# Nanobody substitutions against a 3-hydroxyacyl-ACP dehydratase

The target is 3-hydroxyacyl-ACP dehydratase from Bacteroidales, or possibly one domain of it.

Target sequence: MLLNSYFEITNKVATDDGFRYSVKLNPDHEVYKGHFPGMPVCPGVCSTQMIRECIQEATGVKLLISELKQVKFSSLITPNENPNLDIVFSLSDEGDSYKTKCTIESGDTTFLTLKGELKKMQ

Starting nanobody, numbered sequentially rather than by an antibody scheme: QVQLVESGGGLVQAGGSLRLSCTASGRISDQFIFAWFRQAPGKEREFLATVLNNSGRAYYMDSVKGRFTISRDKGKNTVYLQMDSLKPEDTAVYYCTAADFGYLLFEYWGQGTQVTVSS

Predicted complex (target, then binder):
Amino acid sequence: MLLNSYFEITNKVATDDGFRYSVKLNPDHEVYKGHFPGMPVCPGVCSTQMIRECIQEATGVKLLISELKQVKFSSLITPNENPNLDIVFSLSDEGDSYKTKCTIESGDTTFLTLKGELKKMQ
Amino acid sequence: QVQLVESGGGLVQAGGSLRLSCTASGRISDQFIFAWFRQAPGKEREFLATVLNNSGRAYYMDSVKGRFTISRDKGKNTVYLQMDSLKPEDTAVYYCTAADFGYLLFEYWGQGTQVTVSS
Repeated sequence: MLLNSYFEITNKVATDDGFRYSVKLNPDHEVYKGHFPGMPVCPGVCSTQMIRECIQEATGVKLLISELKQVKFSSLITPNENPNLDIVFSLSDEGDSYKTKCTIESGDTTFLTLKGELKKMQ
Repeated sequence: QVQLVESGGGLVQAGGSLRLSCTASGRISDQFIFAWFRQAPGKEREFLATVLNNSGRAYYMDSVKGRFTISRDKGKNTVYLQMDSLKPEDTAVYYCTAADFGYLLFEYWGQGTQVTVSS
């Protein structure tokens, strides 16, 4: 679980079909000792887990990423330079799952775009 | 499944310049990052710079920013490290490496190329 260790949620706003979550990264997190000493860089799998955790917070439902489509990493997330991010996602409730389109951004910079599906856990 | 071969190392006087090349072959993903590391005798391997394969966007350690430039030619699957204003402290074996952006685990390494900067 990355929430309150790797990142914290600083704001959330509902949108027409989803949410905008504002988050603050912890540049001193232990994961950065391996990625990279002297220049923290967020691994893509940590970014996708952070997205899942924000969607879980928004829905109140435990979720498992069941499919990732169209994951595009366009910029490195460097928490020393960009500690404050917006995670913007839409949700479509499919019954047993949510389909999502998600962007991680800061100002005019886009770091990641993603389409995926998260299965609801019983 | 990816092979990396460095070239361009050698002996150079302080203040001089070298351009290292790294040719990648095999299954090259748009989601790779390429990086240069160096290792001086008796020291740990040091990360220097990285470049995204898809965009060419580059990132540098402060110790080399302004002196070193990483770039890539996607059409040739080749990564470059232009090194200017070289100092004796830059003497090391220089390694080219690649990682998938998702895990940032550098799985593919070249054999290294020696750079020696004389005073």

All structures and binding effects described here are computed predictions, and none has been measured.

## CDR2 and CDR3 against the target's loops

Problem: Does the Y59S variant lose or gain predicted affinity relative to the starting nanobody?

Solution: It loses a great deal of predicted affinity, so the start remains the parent sequence, the best design so far. In CDR2, Y59 rests against target M39, L76 and T78 and hydrogen-bonds to the L76 backbone. Serine probably lacks the reach for this, though the variant cannot be placed reliably on the target.

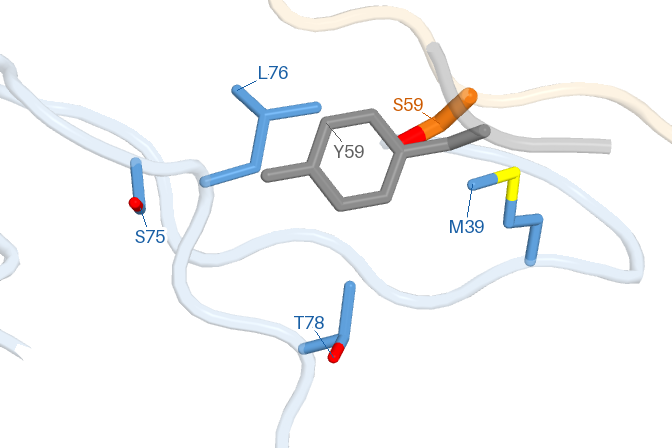
Y59S is shown with the old side chain gray, the new one orange, and target M39, S75, L76 and T78 blue. Only one of the repeated predictions is pictured each time, with dashes for its possible hydrogen bonds; only those that persist from model to model count as bonds in the text.

Problem: Should I prioritize L52F, S55N, G102Q and L104M together when choosing which binders to make?

Solution: No, predicted binding falls sharply. Binder residue 52 shifts from target S75 and L76 to F73 and S74, and N55 hydrogen-bonds to the target's S74 backbone. In CDR3, Q102 adds contact with target V45 and M104 keeps leucine's partners. These contacts do not explain so large a loss.

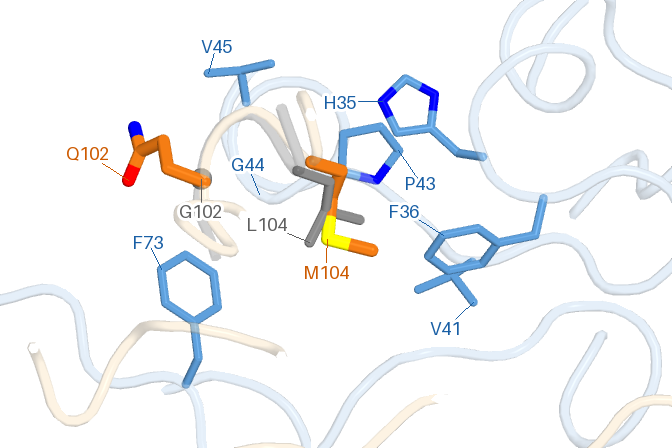
L104M and G102Q appear with target H35, F36, V41, P43, G44, V45 and F73.

Problem: How does G102M stack up against the parent sequence on predicted binding?

Solution: It is predicted to be ahead and is carried forward. Binder G102 makes backbone-to-backbone hydrogen bonds with target G44 and V45. Methionine keeps them and lays its side chain against target G44, V45 and F73, probably covering nonpolar surface that glycine leaves open. Binder Y59 loses contact with target T78.

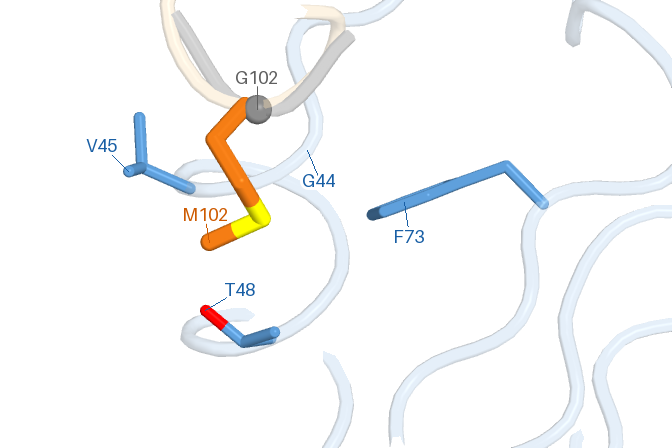
G102M appears with target G44, V45, T48 and F73.

Problem: Could you check whether L52M, N53D, R57K and M102G give the target a stronger predicted partner than the parent sequence?

Solution: No, they give a weaker one in the prediction. M52 spreads onto target F73 and S74, K57 preserves arginine's hydrogen bond to target S75, and binder residue 53 has no lasting contact in either form. G102 gives up methionine's side-chain contacts, a likely contributor given the previous variant.

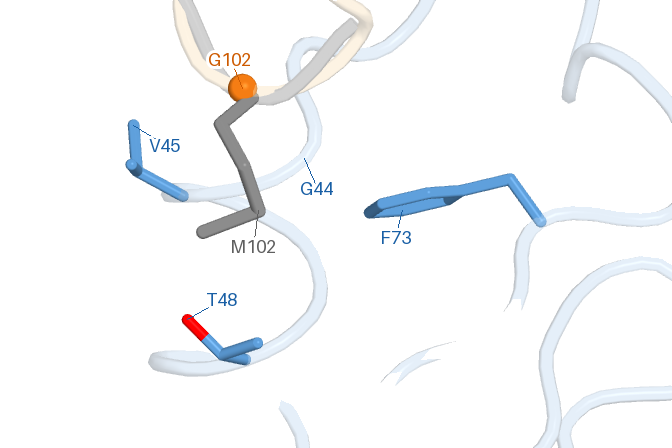
M102G appears with target G44, V45, T48 and F73.

Problem: Is Y59N expected to lose or gain affinity relative to the parent sequence?

Solution: It is expected to lose affinity. Asparagine still meets target M39 and L76, but the hydrogen bond to the L76 backbone disappears, and a new contact between binder I33 and target L76 does not compensate. A polar group here seems to need tyrosine's length.

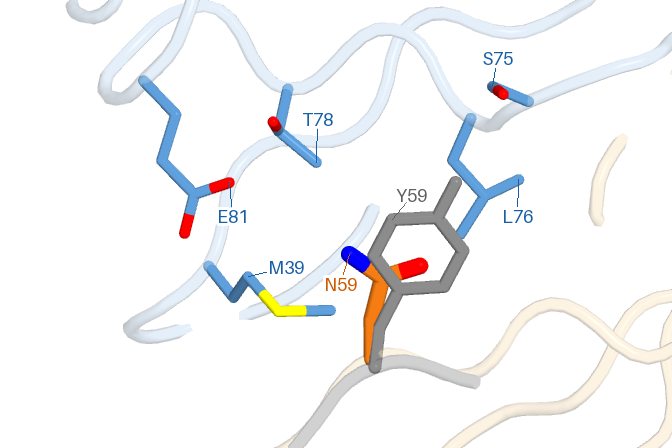
Y59N appears with target M39, S75, L76, T78 and E81.

## Around target F73 and F36

Problem: Does F101L deserve priority among the binders to make?

Solution: Yes, predicted binding rises, and F101L joins the parent sequence. Like phenylalanine, leucine at this CDR3 position touches target F73 and L76 and keeps the backbone hydrogen bond to target G44. Binder L52 and S55 gain contact with target S74, so the smaller side chain may let CDR2 settle closer.

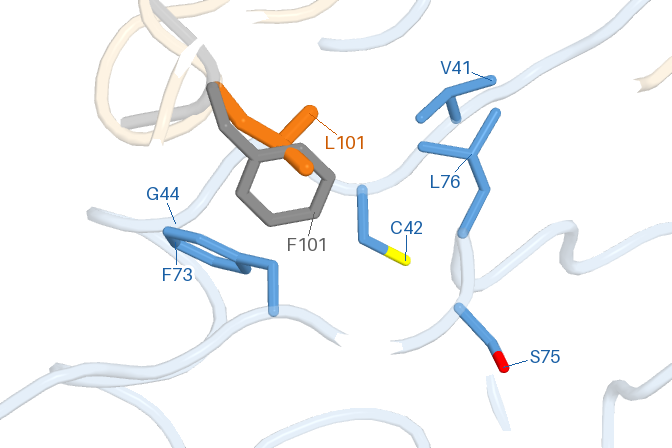
F101L appears with target V41, C42, G44, F73, S75 and L76.

Problem: How does a variant with Q31I, Y59G, M102Y and L104Q compare with the parent sequence on modelled binding?

Solution: It is modelled as far behind, with no dependable placement. In the parent sequence, Q31 and M102 touch target F73, Y59 bonds to target L76, and L104 nestles among target H35, F36, V41 and P43. Removing the ring at 59, crowding 102 or making 104 polar could each hurt.

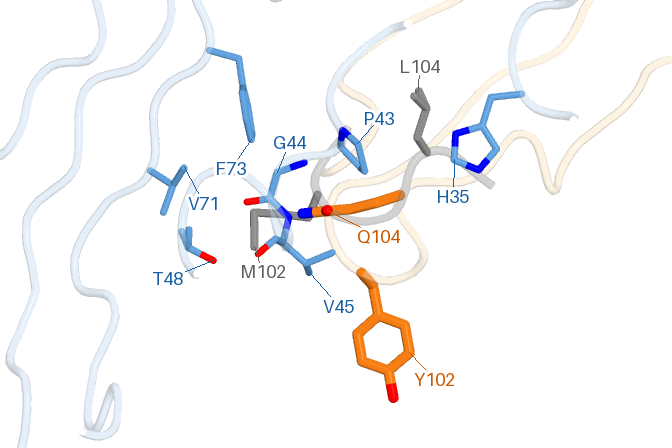
M102Y and L104Q, laid onto the earlier design's pose, appear with target H35, P43, G44, V45 and F73.

Problem: Do I33L, F34V, N54D and S55N make a stronger predicted partner than the parent sequence?

Solution: Yes, the predicted partner is stronger, and all four are carried forward. In CDR1, L33 keeps isoleucine's contact with target F36 and adds L76, while residue 34 makes no steady contact before or after. In CDR2, D54 gives up a hydrogen bond to the target's F73 backbone, and N55 retains serine's bond to the target's S74 backbone. Binder L101 loses target L76. No single substitution can take the credit.

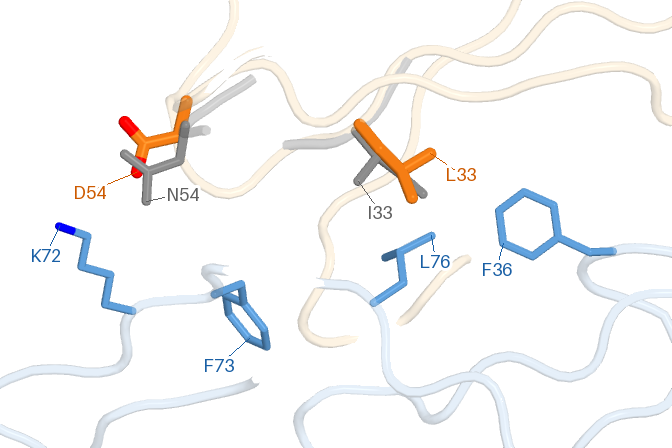
I33L and N54D appear with target F36, K72, F73 and L76.

## CDR3 and the target's H35 to V45 stretch

Problem: Does combining T50S, L101R, Y103R and F106R lower or raise computed affinity?

Solution: It lowers computed affinity greatly, and the binding arrangement becomes uncertain. In the parent sequence, T50 and F106 lie against target F36, L101 against target F73, and Y103 against target V45. Three positively charged arginines probably suit this nonpolar surface poorly.

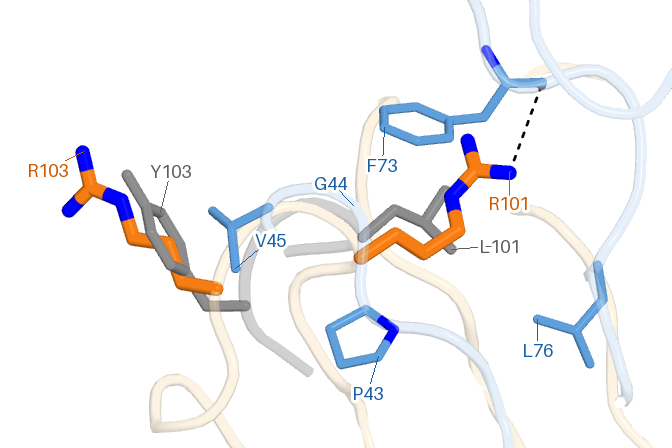
L101R and Y103R appear with target P43, G44, V45, F73 and L76.

Problem: Should I prioritize M102V?

Solution: No, predicted binding drops steeply. Valine keeps the backbone hydrogen bonds and still touches target V45 and F73, but no longer lies against target G44. Its short, branched side chain may be unable to follow the surface as flexible methionine does.

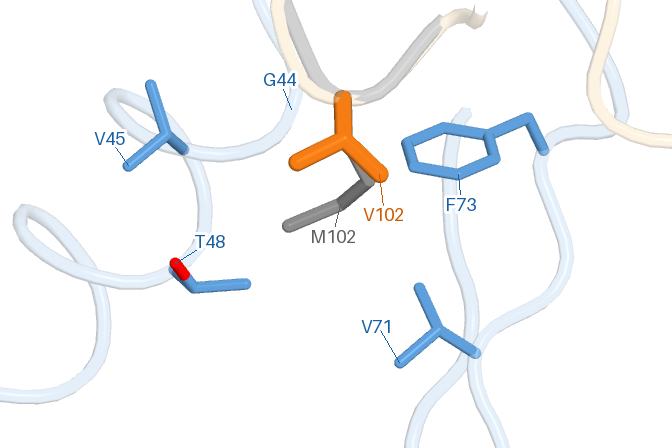
M102V appears with target G44, V45, T48, V71 and F73.

Problem: Where does a variant with T50S, N55R, L104S and F106L stand against the parent sequence?

Solution: It stands far behind on predicted binding. Binder positions 50, 104 and 106 all lose target F36, S104 also loses target V41, and R55 drops the hydrogen bond to target S74. The bond from binder Y59 to target L76 goes too. Binder F37 and A99 now meet target F36, apparently without making up the loss.

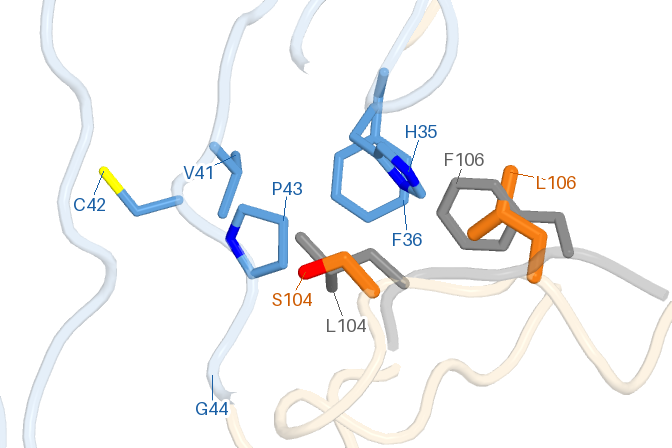
L104S and F106L appear with target H35, F36, V41, C42, P43 and G44.

Problem: Would N55L, Y103P, L104I and L105I be expected to give the target a stronger partner?

Solution: No, a much weaker one is expected. L55 loses the hydrogen bond to target S74, P103 leaves target V45, and I105 loses a faint contact with target H35. I104 keeps target H35 and P43 but misses F36 and V41, suggesting that shape matters here as well as hydrophobicity, though its effect is not isolated.

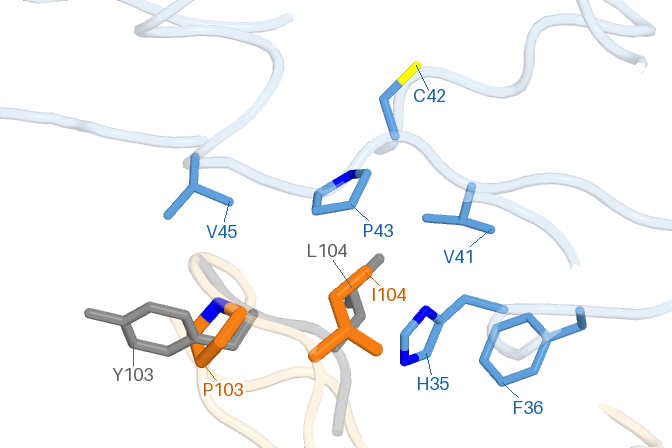
L104I and Y103P appear with target H35, F36, V41, C42, P43 and V45.

Problem: Could you tell me whether a variant with L52F, Y59F, L104M and L105Q loses or gains predicted affinity?

Solution: It loses predicted affinity heavily. F52 adds contact with target F73 and S74, but F59, lacking tyrosine's hydroxyl, has no steady hold on the target. M104 keeps leucine's neighbors without the backbone hydrogen bond to target H35, and residue 105 no longer grazes that histidine. Y59F is a plausible contributor, given the other substitutions at 59.

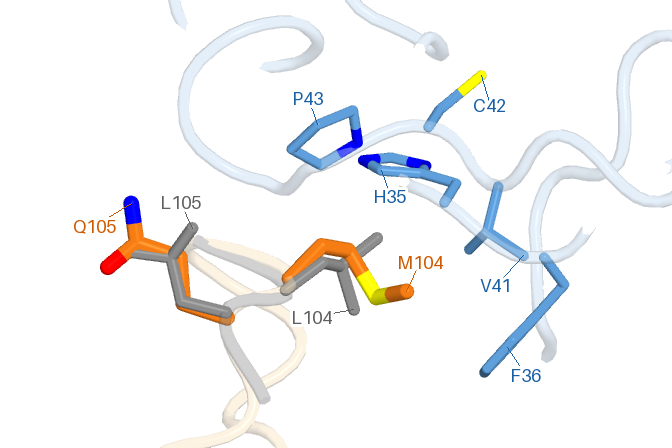
L104M and L105Q appear with target H35, F36, V41, C42 and P43.

Problem: Is Y103R alone worth prioritizing?

Solution: There is no particular reason to, since predicted binding is about unchanged, and the parent sequence keeps Y103. Tyrosine leans on target V45, whereas arginine only brushes target H35 and P43. That tyrosine contact seems dispensable, and Y103R by itself cannot explain the three-arginine result.

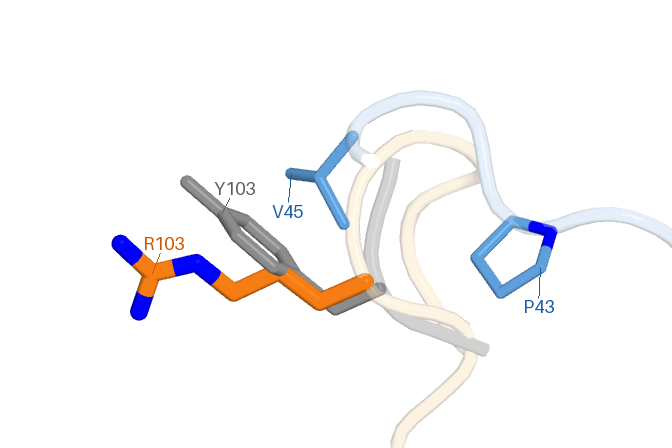
Y103R appears with target P43 and V45.

## The target's V71 to F73 strand and nearby helix

Problem: How does Q31N stack up against the parent sequence on computed binding?

Solution: It is computed to be roughly level and is not adopted. Both amide side chains at this CDR1 position touch target F73. Asparagine adds a hydrogen bond to the target's V71 backbone, which may merely replace one with water.

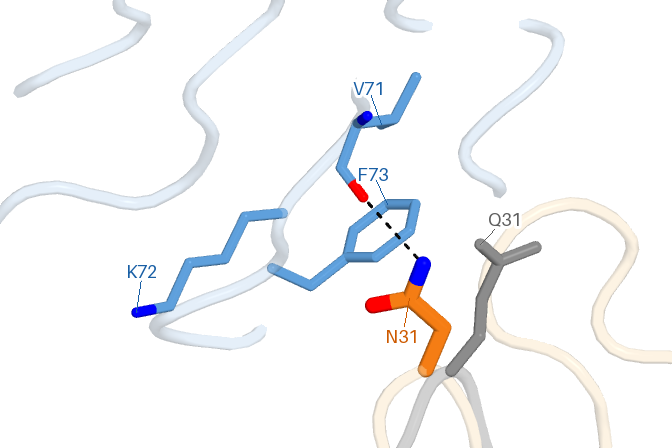
Q31N appears with target V71, K72 and F73.

Problem: Does M102E give the target a stronger predicted partner than the parent sequence?

Solution: No, the predicted partner is far weaker. Glutamate retains the backbone hydrogen bonds and contact with target V45, but loses methionine's snug fit against target G44 and F73. A negative charge is probably costly on this nonpolar patch.

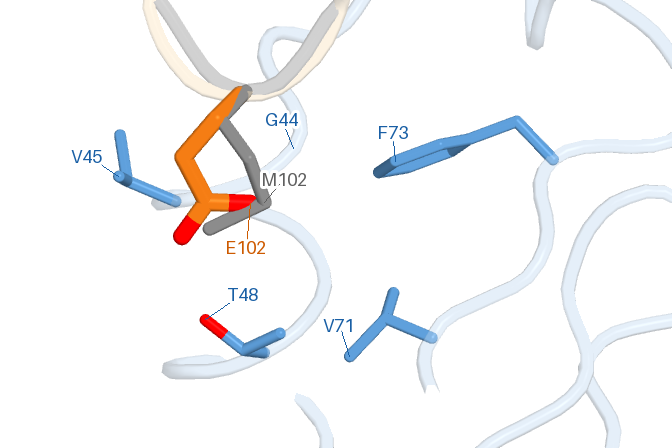
M102E appears with target G44, V45, T48, V71 and F73.

Problem: Do L52V, R57P, M102L and F106L together lose or gain modelled affinity?

Solution: They lose modelled affinity by a wide margin. V52 keeps target L76 but loses S75, which binder P57 now only skims, and binder N55 loses its bond to target S74. L102 no longer reaches target F73, while L106 still meets target F36. The cost may be shared between CDR2 and CDR3.

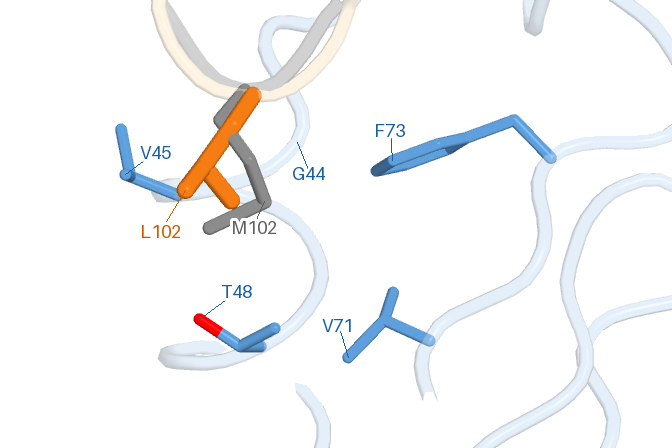
M102L appears with target G44, V45, T48, V71 and F73.

Problem: Should I prioritize L101G when choosing which binders to make?

Solution: No, predicted binding falls, and L101 stays. Glycine preserves the backbone hydrogen bond with target G44 but has no side chain to set against target F73. That gap, perhaps with a floppier loop, is the likely cause.

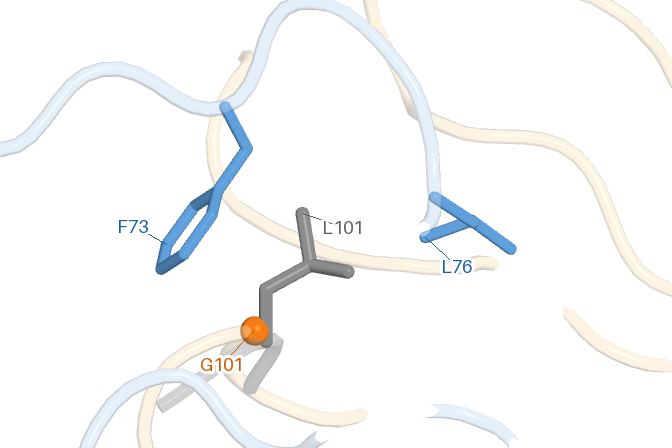
L101G appears with target F73 and L76.

## The whole interface

The best design overall carries I33L, F34V, N54D, S55N, F101L and G102M. It is predicted to bind far better than the start, and its interface is modelled with confidence.

Final sequence: QVQLVESGGGLVQAGGSLRLSCTASGRISDQFLVAWFRQAPGKEREFLATVLNDNGRAYYMDSVKGRFTISRDKGKNTVYLQMDSLKPEDTAVYYCTAADLMYLLFEYWGQGTQVTVSS

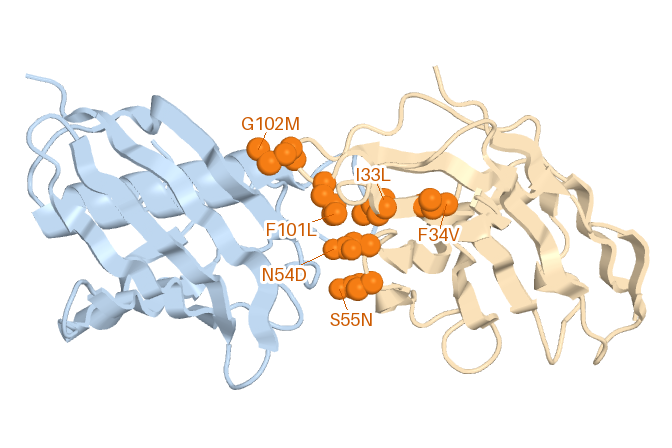
The final complex shows the target in pale blue and the binder in pale orange, with side chains that differ from the start as orange spheres.

The predictions favor a CDR3 that hydrogen-bonds through its backbone to target H35, G44 and V45 while covering the nearby surface with nonpolar side chains. Methionine is the best residue tried at binder position 102, where it spans target G44, V45 and F73. At 101, leucine outperforms both phenylalanine and glycine. Binder L104 and F106, which join L33, F47 and T50 around target F36, look worth keeping, although they are only ever replaced alongside other substitutions.

In CDR2, the predictions favor tyrosine at 59, which combines contact with target M39 and L76 with a hydrogen bond to the L76 backbone. Binder L52, N55 and R57 line target S74 to L76, though their separate contributions are unresolved. Binder positions 31 and 103 offer some freedom, accepting asparagine and arginine respectively.

The predictions argue against short side chains at 59, glycine at 101, and valine or glutamate at 102. Less directly, they also disfavor polar residues at 104 and several added charges across the nonpolar face of CDR3.